The target is a DUF910 family protein from Planococcaceae.

Target sequence: MENVYDIRQYLKKFGTIIYTKDPIGDLHLMAEDLQELYKAGILPIRDYQVARHILRIEETRIKRQRGDF

Starting minibinder sequence: NAEEIIEEAIKILSENEKGYPYKSLQKALDKIVDLLESNGVPPEIISKFRKEFEDIIKNSGPRKIRIKLRIALFQLLKVLKALEQ

A model of the two together, with the target as the first chain:
């Protein structure tokens, strides 16, 4: 997994549908779903850590565009 | 084979998740159990899966229920693959 698109495609395989209109909220929900897959032993810890890092980078990027920092 | 059984179970689940009614999820469970029985899955495995599925229905909020049910099916897939020798 290299970007948010890859994470979305991975989560789609598990029927994850994100309904929010908030792109930062969507990232938080994606992180929650990745955690469930990690806790279930389906997603290896290194892939989980990489995916969480990708989501954190994207959240920071969006916040900077909005002027939150 | 195990993959085909679980693929059909995922289809049954997907057809019954529309509109988020828990009654539809109980119907999906009944259909999945029938599928497992018709494929010769041992009753003790079916019973354990039914209990797990029902716990997820009762204890999960609307946002997490879909992924938790699919995780349960993937865990069942692993068990069924172990039975295929």
């Amino acid at each position: 997994m290299e970007n948010v698109y890859d994470i979305r495609q991975y989560l789609k395989k598990f029927g994850t549908i994100i309904y929010t209109k908030d792109p930062i909220g969507d990232l938080h929900l994606m992180a929650e779903d990745l955690q469930e897959l990690y806790k279930a032993g389906i997603l290896p810890i290194r892939d989980y850590q990489v995916a969480r890092h990708i989501l954190r980078i994207e959240e920071t990027r969006i916040k900077r565009q909005r002027g939150d920092f | 084979n195990a993959e085909e059984i679980i693929e059909e179970a995922i289809k049954i689940l997907s057809e019954n998740e529309k509109g988020y009614p828990y009654k539809s999820l109980q119907k999906a469970l009944d259909k999945i159990v029938d599928l497992l029985e018709s494929n010769g899955v041992p009753p003790e495995i079916i019973s354990k899966f039914r209990k797990e599925f029902e716990d997820i229905i009762k204890n999960s909020g609307p946002r997490k229920i879909r992924i938790k049910l699919r995780i349960a099916l993937f865990q069942l897939l692993k068990v069924l693959k172990a039975l295929e020798q």

All structures and outcomes here are model predictions, and none has been tested by experiment.

Problem: What happens when R66Q/Q75E is made in the binder's fourth helix?

Solution: The predicted effect is negative, so the starting design remains the reference. In it, binder Arg66 only grazes target Phe14, Gly15 and Ile17, while Gln75 hydrogen-bonds to the backbone of target Ala40. The mutant cannot be placed with confidence, so its contacts are unknown. Glutamate lacks glutamine's ability to donate a hydrogen bond, which may matter, but either substitution could be responsible.

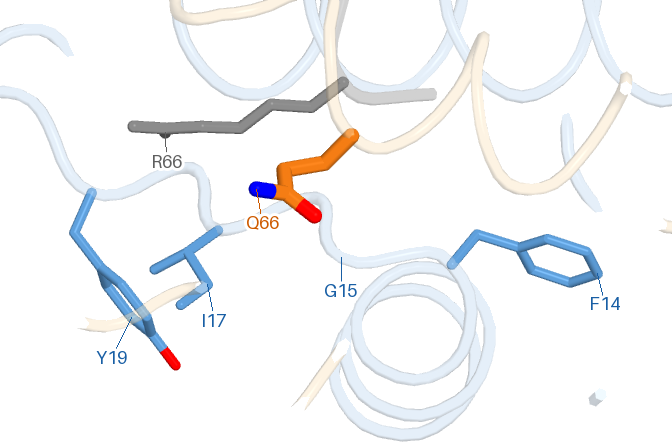
R66Q beside target Phe14, Gly15, Ile17 and Tyr19, with the old side chain gray, the new one orange and target residues blue. Here and below, any dashes link polar atoms that lie close in one sampled model; the text follows the consensus of the predictions, so the two can differ.

Problem: How does K64H/Q75D, in the same helix, compare with the reference?

Solution: This mutant is less likely to bind, by the model. Binder Lys64 forms a salt bridge with target Glu36, which a mostly neutral histidine is unlikely to keep. Aspartate at 75 is shorter than glutamine and is also no hydrogen-bond donor. Both losses are plausible, though no reliable pose emerges to confirm them.

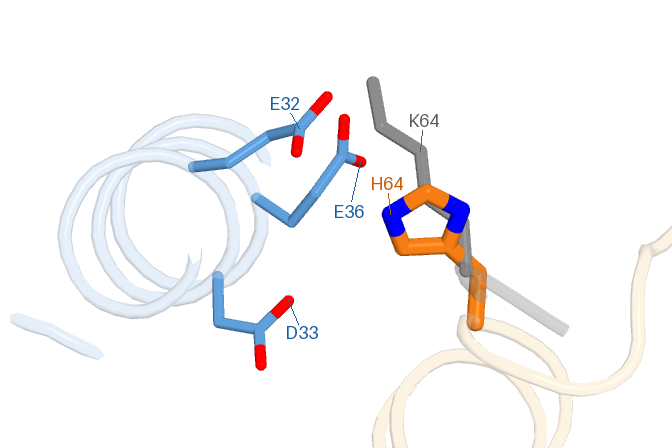
K64H with target Glu32, Asp33 and Glu36.

Problem: What does R70H, also in helix 4, do on its own?

Solution: It comes out ahead in the prediction and becomes the reference. Binder Arg70 rests against target Phe14 and Gly15. His70 still packs on Phe14 and adds a hydrogen bond to that residue's backbone. A compact ring with a polar nitrogen seems to suit a spot that offers an aromatic side chain beside an accessible stretch of main chain.

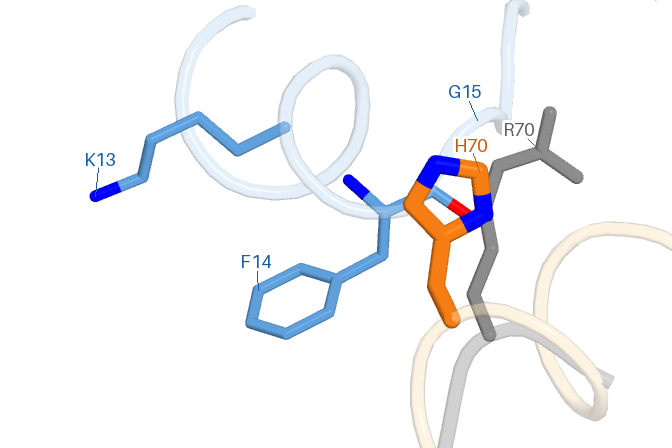
R70H with target Lys13, Phe14 and Gly15.

Problem: How does the His70 design respond to I67V/Q75D in helix 4?

Solution: The predicted effect is strongly negative. In the reference, binder Ile67 packs against target Asp33 and Leu37, and Gln75 bonds to the Ala40 backbone. The mutant shortens both side chains and adds a negative charge facing an already acidic target helix. It yields no trustworthy pose, and this result alone cannot divide the blame.

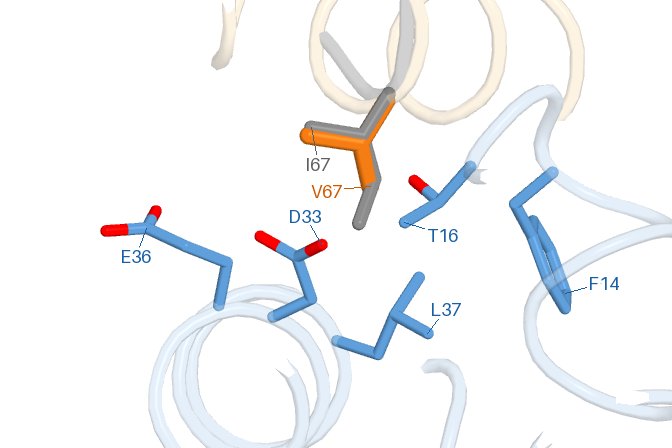
I67V, from the I67V/Q75D mutant, with target Phe14, Thr16, Asp33, Glu36 and Leu37.

Problem: What is the effect of I67V alone?

Solution: The mutant falls behind in the prediction. Binder Val67, one carbon smaller than isoleucine, still packs on target Leu37 but no longer on Asp33, suggesting that it underfills the site. The setback is smaller than with I67V/Q75D, so aspartate at 75 does additional harm in that pairing.

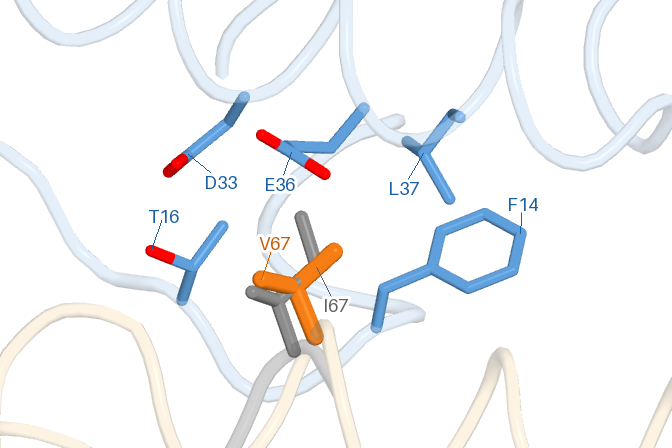
I67V with target Phe14, Thr16, Asp33, Glu36 and Leu37.

Problem: What follows from R63K, in the binder loop just before helix 4?

Solution: By the model, binding becomes less likely. Binder Arg63 lies against target Leu29 and forms salt bridges with Glu32 and Asp33. Lys63 keeps the charge but loses the bridges and merely brushes Leu29, while binder Ile67 picks up packing on target Phe14. Charge alone is evidently insufficient: arginine's reach and broad guanidinium group probably let it span the neighbouring acids.

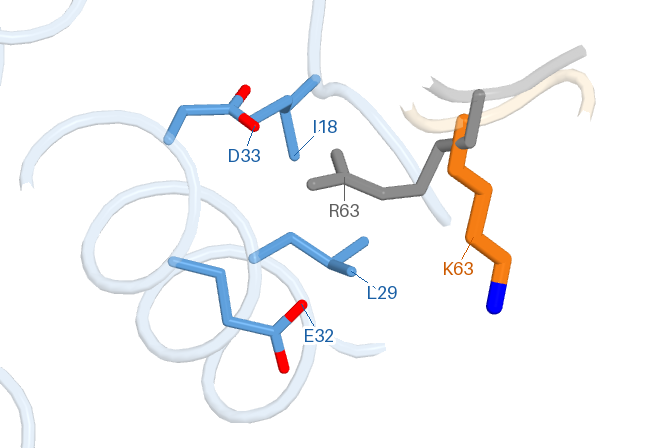
R63K with target Ile18, Leu29, Glu32 and Asp33.

Problem: How does K64R/K68T/F74V/Q75G, all in helix 4, fare?

Solution: Its predicted effect is negative. In the current reference, binder Lys64 pairs with target Glu32 and Asp33, whereas Arg64 pairs only with Asp33. Thr68 gives up a light touch on Glu36, Val74 keeps Ile42 but loses the packing of Phe74 on target Phe14, and Gly75 cannot reproduce the bond to Ala40. Binder His70 also loses its hydrogen bond, although Ile67 gains contact with Phe14. The losses are spread too widely to single out a substitution.

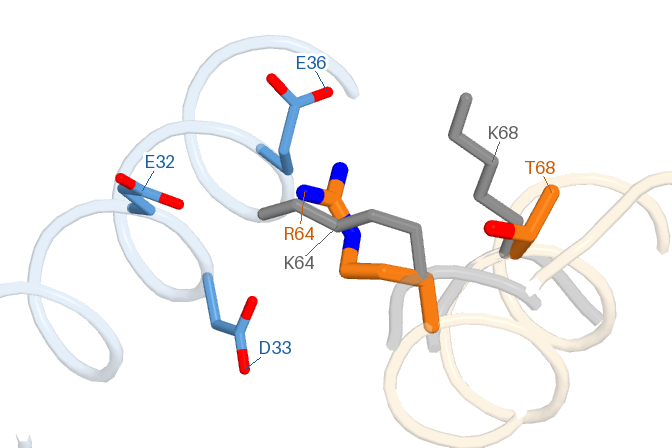
K64R and K68T with target Glu32, Asp33 and Glu36.

Problem: What comes of S14E/E17A/H70N/K78M, which spans binder helices 1 and 4?

Solution: The reference stays ahead in the prediction. Binder Asn70 preserves both the hydrogen bond and the packing at target Phe14. Binder position 14 makes no lasting contact either way, while Ala17 and Met78 drop faint contacts with target Gly15 and with Ala40 and Gly41, respectively. Elsewhere, binder Ile67 gains Phe14, but Lys64 loses its salt bridges and Gln75 its hydrogen bond. These indirect losses may explain the outcome, so asparagine itself cannot be judged.

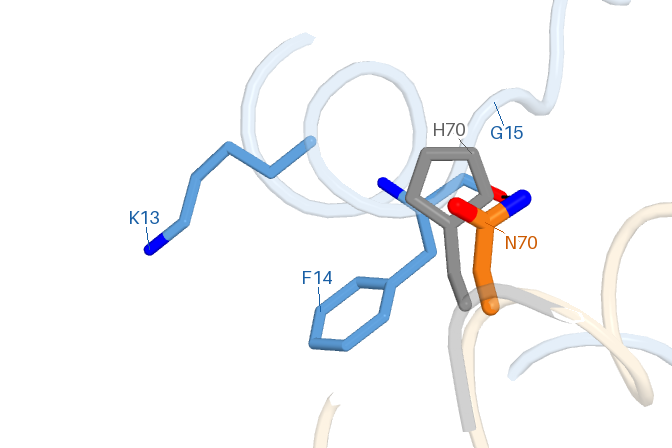
H70N with target Lys13, Phe14 and Gly15.

Problem: What does the loop substitution R63H do?

Solution: It makes the design less likely to bind, by the model. Binder His63 packs on target Ile18 and Leu29 and hydrogen-bonds to Asp33, and binder Ile67 again gains Phe14. However, the salt bridges to Glu32 and Asp33 are gone. As with lysine, the new contacts appear not to repay the loss of arginine's ion pairs.

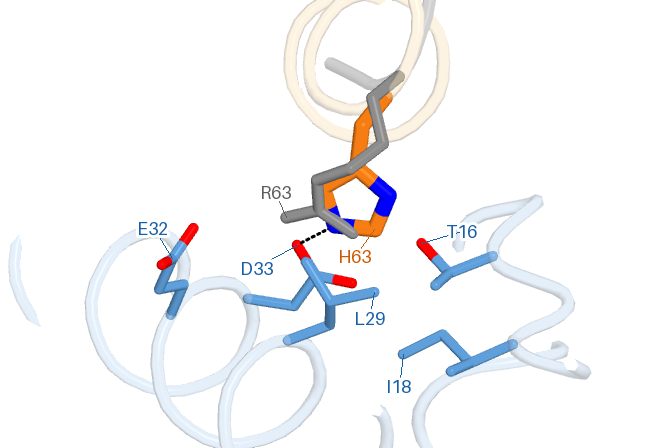
R63H with target Thr16, Ile18, Leu29, Glu32 and Asp33.

Problem: How does I71W, in the middle of helix 4, affect the design?

Solution: The mutant comes out far behind in the prediction. Binder Ile71 nestles among target Glu36, Leu37, Ala40 and Ile42, a largely nonpolar patch. With tryptophan, the model finds no convincing arrangement of the complex. The likely reason is that its large, rigid ring system does not fit the space that isoleucine fills.

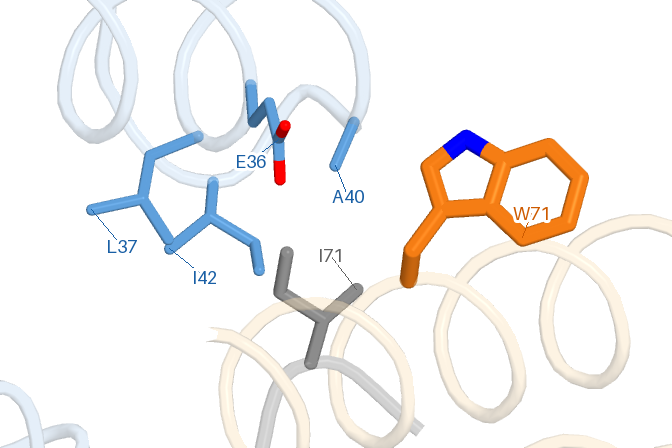
I71W with target Glu36, Leu37, Ala40 and Ile42.

Problem: What is the result of H70F?

Solution: The effect is predicted to be negative. Binder Phe70 packs on target Phe14 and Gly15, as the original arginine did, and binder Ile67 gains Phe14. But phenylalanine has no polar group to make histidine's backbone hydrogen bond. That bond seems to be worth more here than additional nonpolar contact.

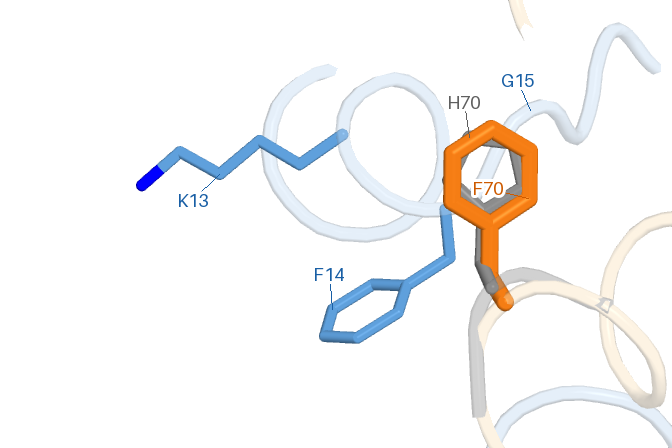
H70F with target Lys13, Phe14 and Gly15.

Problem: What is the result of H70D?

Solution: By the model, this mutant is much less likely to bind. The bond and packing of binder His70 at target Phe14 give way to a complex too uncertain to read. If histidine donates its hydrogen bond to a backbone carbonyl, asparagine could do likewise but charged aspartate could not. Burying that charge beside Phe14 would probably add a further cost.

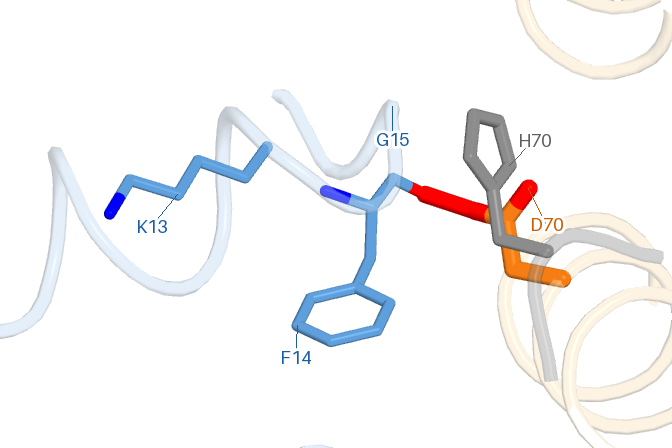
H70D with target Lys13, Phe14 and Gly15.

Problem: How does S60A/I67L, in the binder's loop and helix 4, compare?

Solution: The predicted effect is positive, and this mutant is the new reference. Binder Leu67 retains the packing on target Asp33 and Leu37 and extends it to Glu36, while binder Lys68 gains a salt bridge with Glu36. Leucine branches farther from the backbone than isoleucine or valine, which may fit this surface better. Position 60 has no steady target contact before or after, but alanine could influence the loop, so the credit stays with the pair.

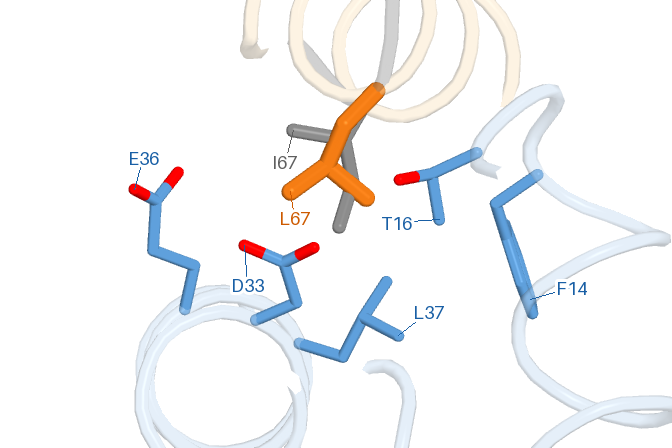
I67L with target Phe14, Thr16, Asp33, Glu36 and Leu37.

Problem: What happens with L73I/F74Y/L76V/K78L, toward the end of helix 4?

Solution: The design is more likely to bind, by the model, and these substitutions join the reference. Binder Phe74 packs only on target Ile42 in the preceding design, whereas Tyr74 reaches Phe14 as well. Leu78 trades the hydrogen bonds of Lys78 to the Ala40 and Gly41 backbone for light contact with those residues and Ile42. Positions 73 and 76 remain off the interface. The wider aromatic packing may outweigh the lost bonds, but no substitution is isolated.

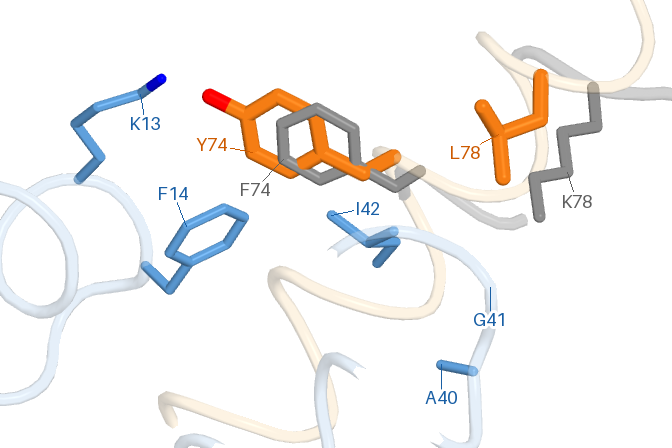
F74Y and K78L with target Lys13, Phe14, Ala40, Gly41 and Ile42.

Problem: How does R63M/L67I/Q75M/L78V, across the loop and helix 4, fare?

Solution: It lands far behind the reference in the prediction. Binder Met63 keeps the packing on target Leu29 but cannot form salt bridges with Glu32 and Asp33. Met75 only skims Ala40, without a hydrogen bond, and Val78 loses touch with the target. Ile67 contacts the same residues as leucine did. Binder Ile71 gains packing on Ala40, while Lys64 loses its packing on Glu36. The missing polar anchors are a plausible cause, though their individual shares are unknown.

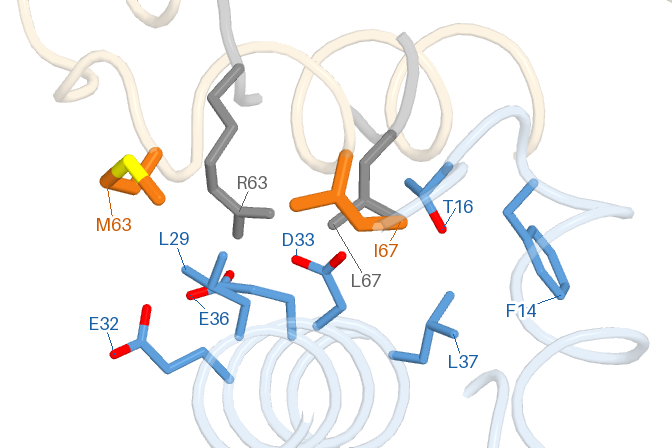
L67I and R63M with target Phe14, Leu29, Glu32, Asp33, Glu36 and Leu37.

Problem: What does R63A/R66E/I71V/L78M do in the same region?

Solution: The predicted effect is large and negative. Binder Ala63 loses all of arginine's contacts, and Val71 keeps target Ile42 but lets go of Glu36 and Leu37. Glu66 still packs on Gly15, and Met78 remains peripheral. Binder Leu67 gains Phe14, but Lys64 loses its packing and salt bridge with Glu36. Weakening the charged and nonpolar contacts together probably accounts for the drop.

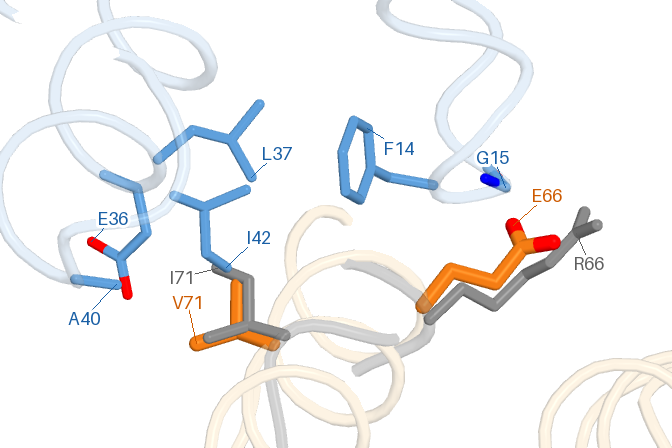
I71V and R66E with target Phe14, Gly15, Glu36, Leu37, Ala40 and Ile42.

The best design overall carries S60A/I67L/R70H/L73I/F74Y/L76V/K78L. It comes out far ahead of the start in the prediction, with a confidently modelled interface.

Final sequence: NAEEIIEEAIKILSENEKGYPYKSLQKALDKIVDLLESNGVPPEIISKFRKEFEDIIKNAGPRKIRLKLHIAIYQVLLVLKALEQ

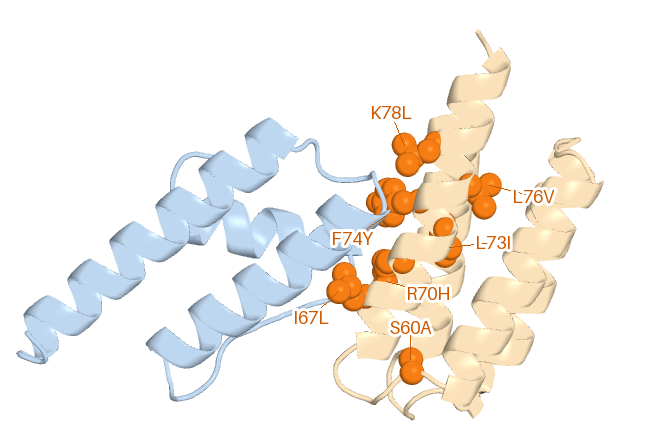
The final complex, with the target pale blue, the binder pale orange and the side chains that differ from the start as orange spheres.

Against this target, the predictions favor a binder helix with positive charges near its start and closely fitted packing along its face. The target's acidic Glu32, Asp33 and Glu36 are met by binder Arg63, Lys64 and Lys68. Arginine at 63 has the clearest support, since neither lysine nor histidine matches it.

The nonpolar surface around target Leu37 and Ile42 favors medium-sized aliphatic side chains, with leucine at binder position 67 and isoleucine at 71. An aromatic residue at 74, tyrosine in the best design, spans target Phe14 and Ile42. Polar side chains secure the target's backbone, with binder His70 bonding to Phe14 and Gln75 to Ala40, while Arg66 rests on Gly15.

The predictions argue against valine at 67, tryptophan at 71, phenylalanine or aspartate at 70, and replacing Arg63. Acidic residues at 75 also look unfavorable, although they appear only alongside other substitutions.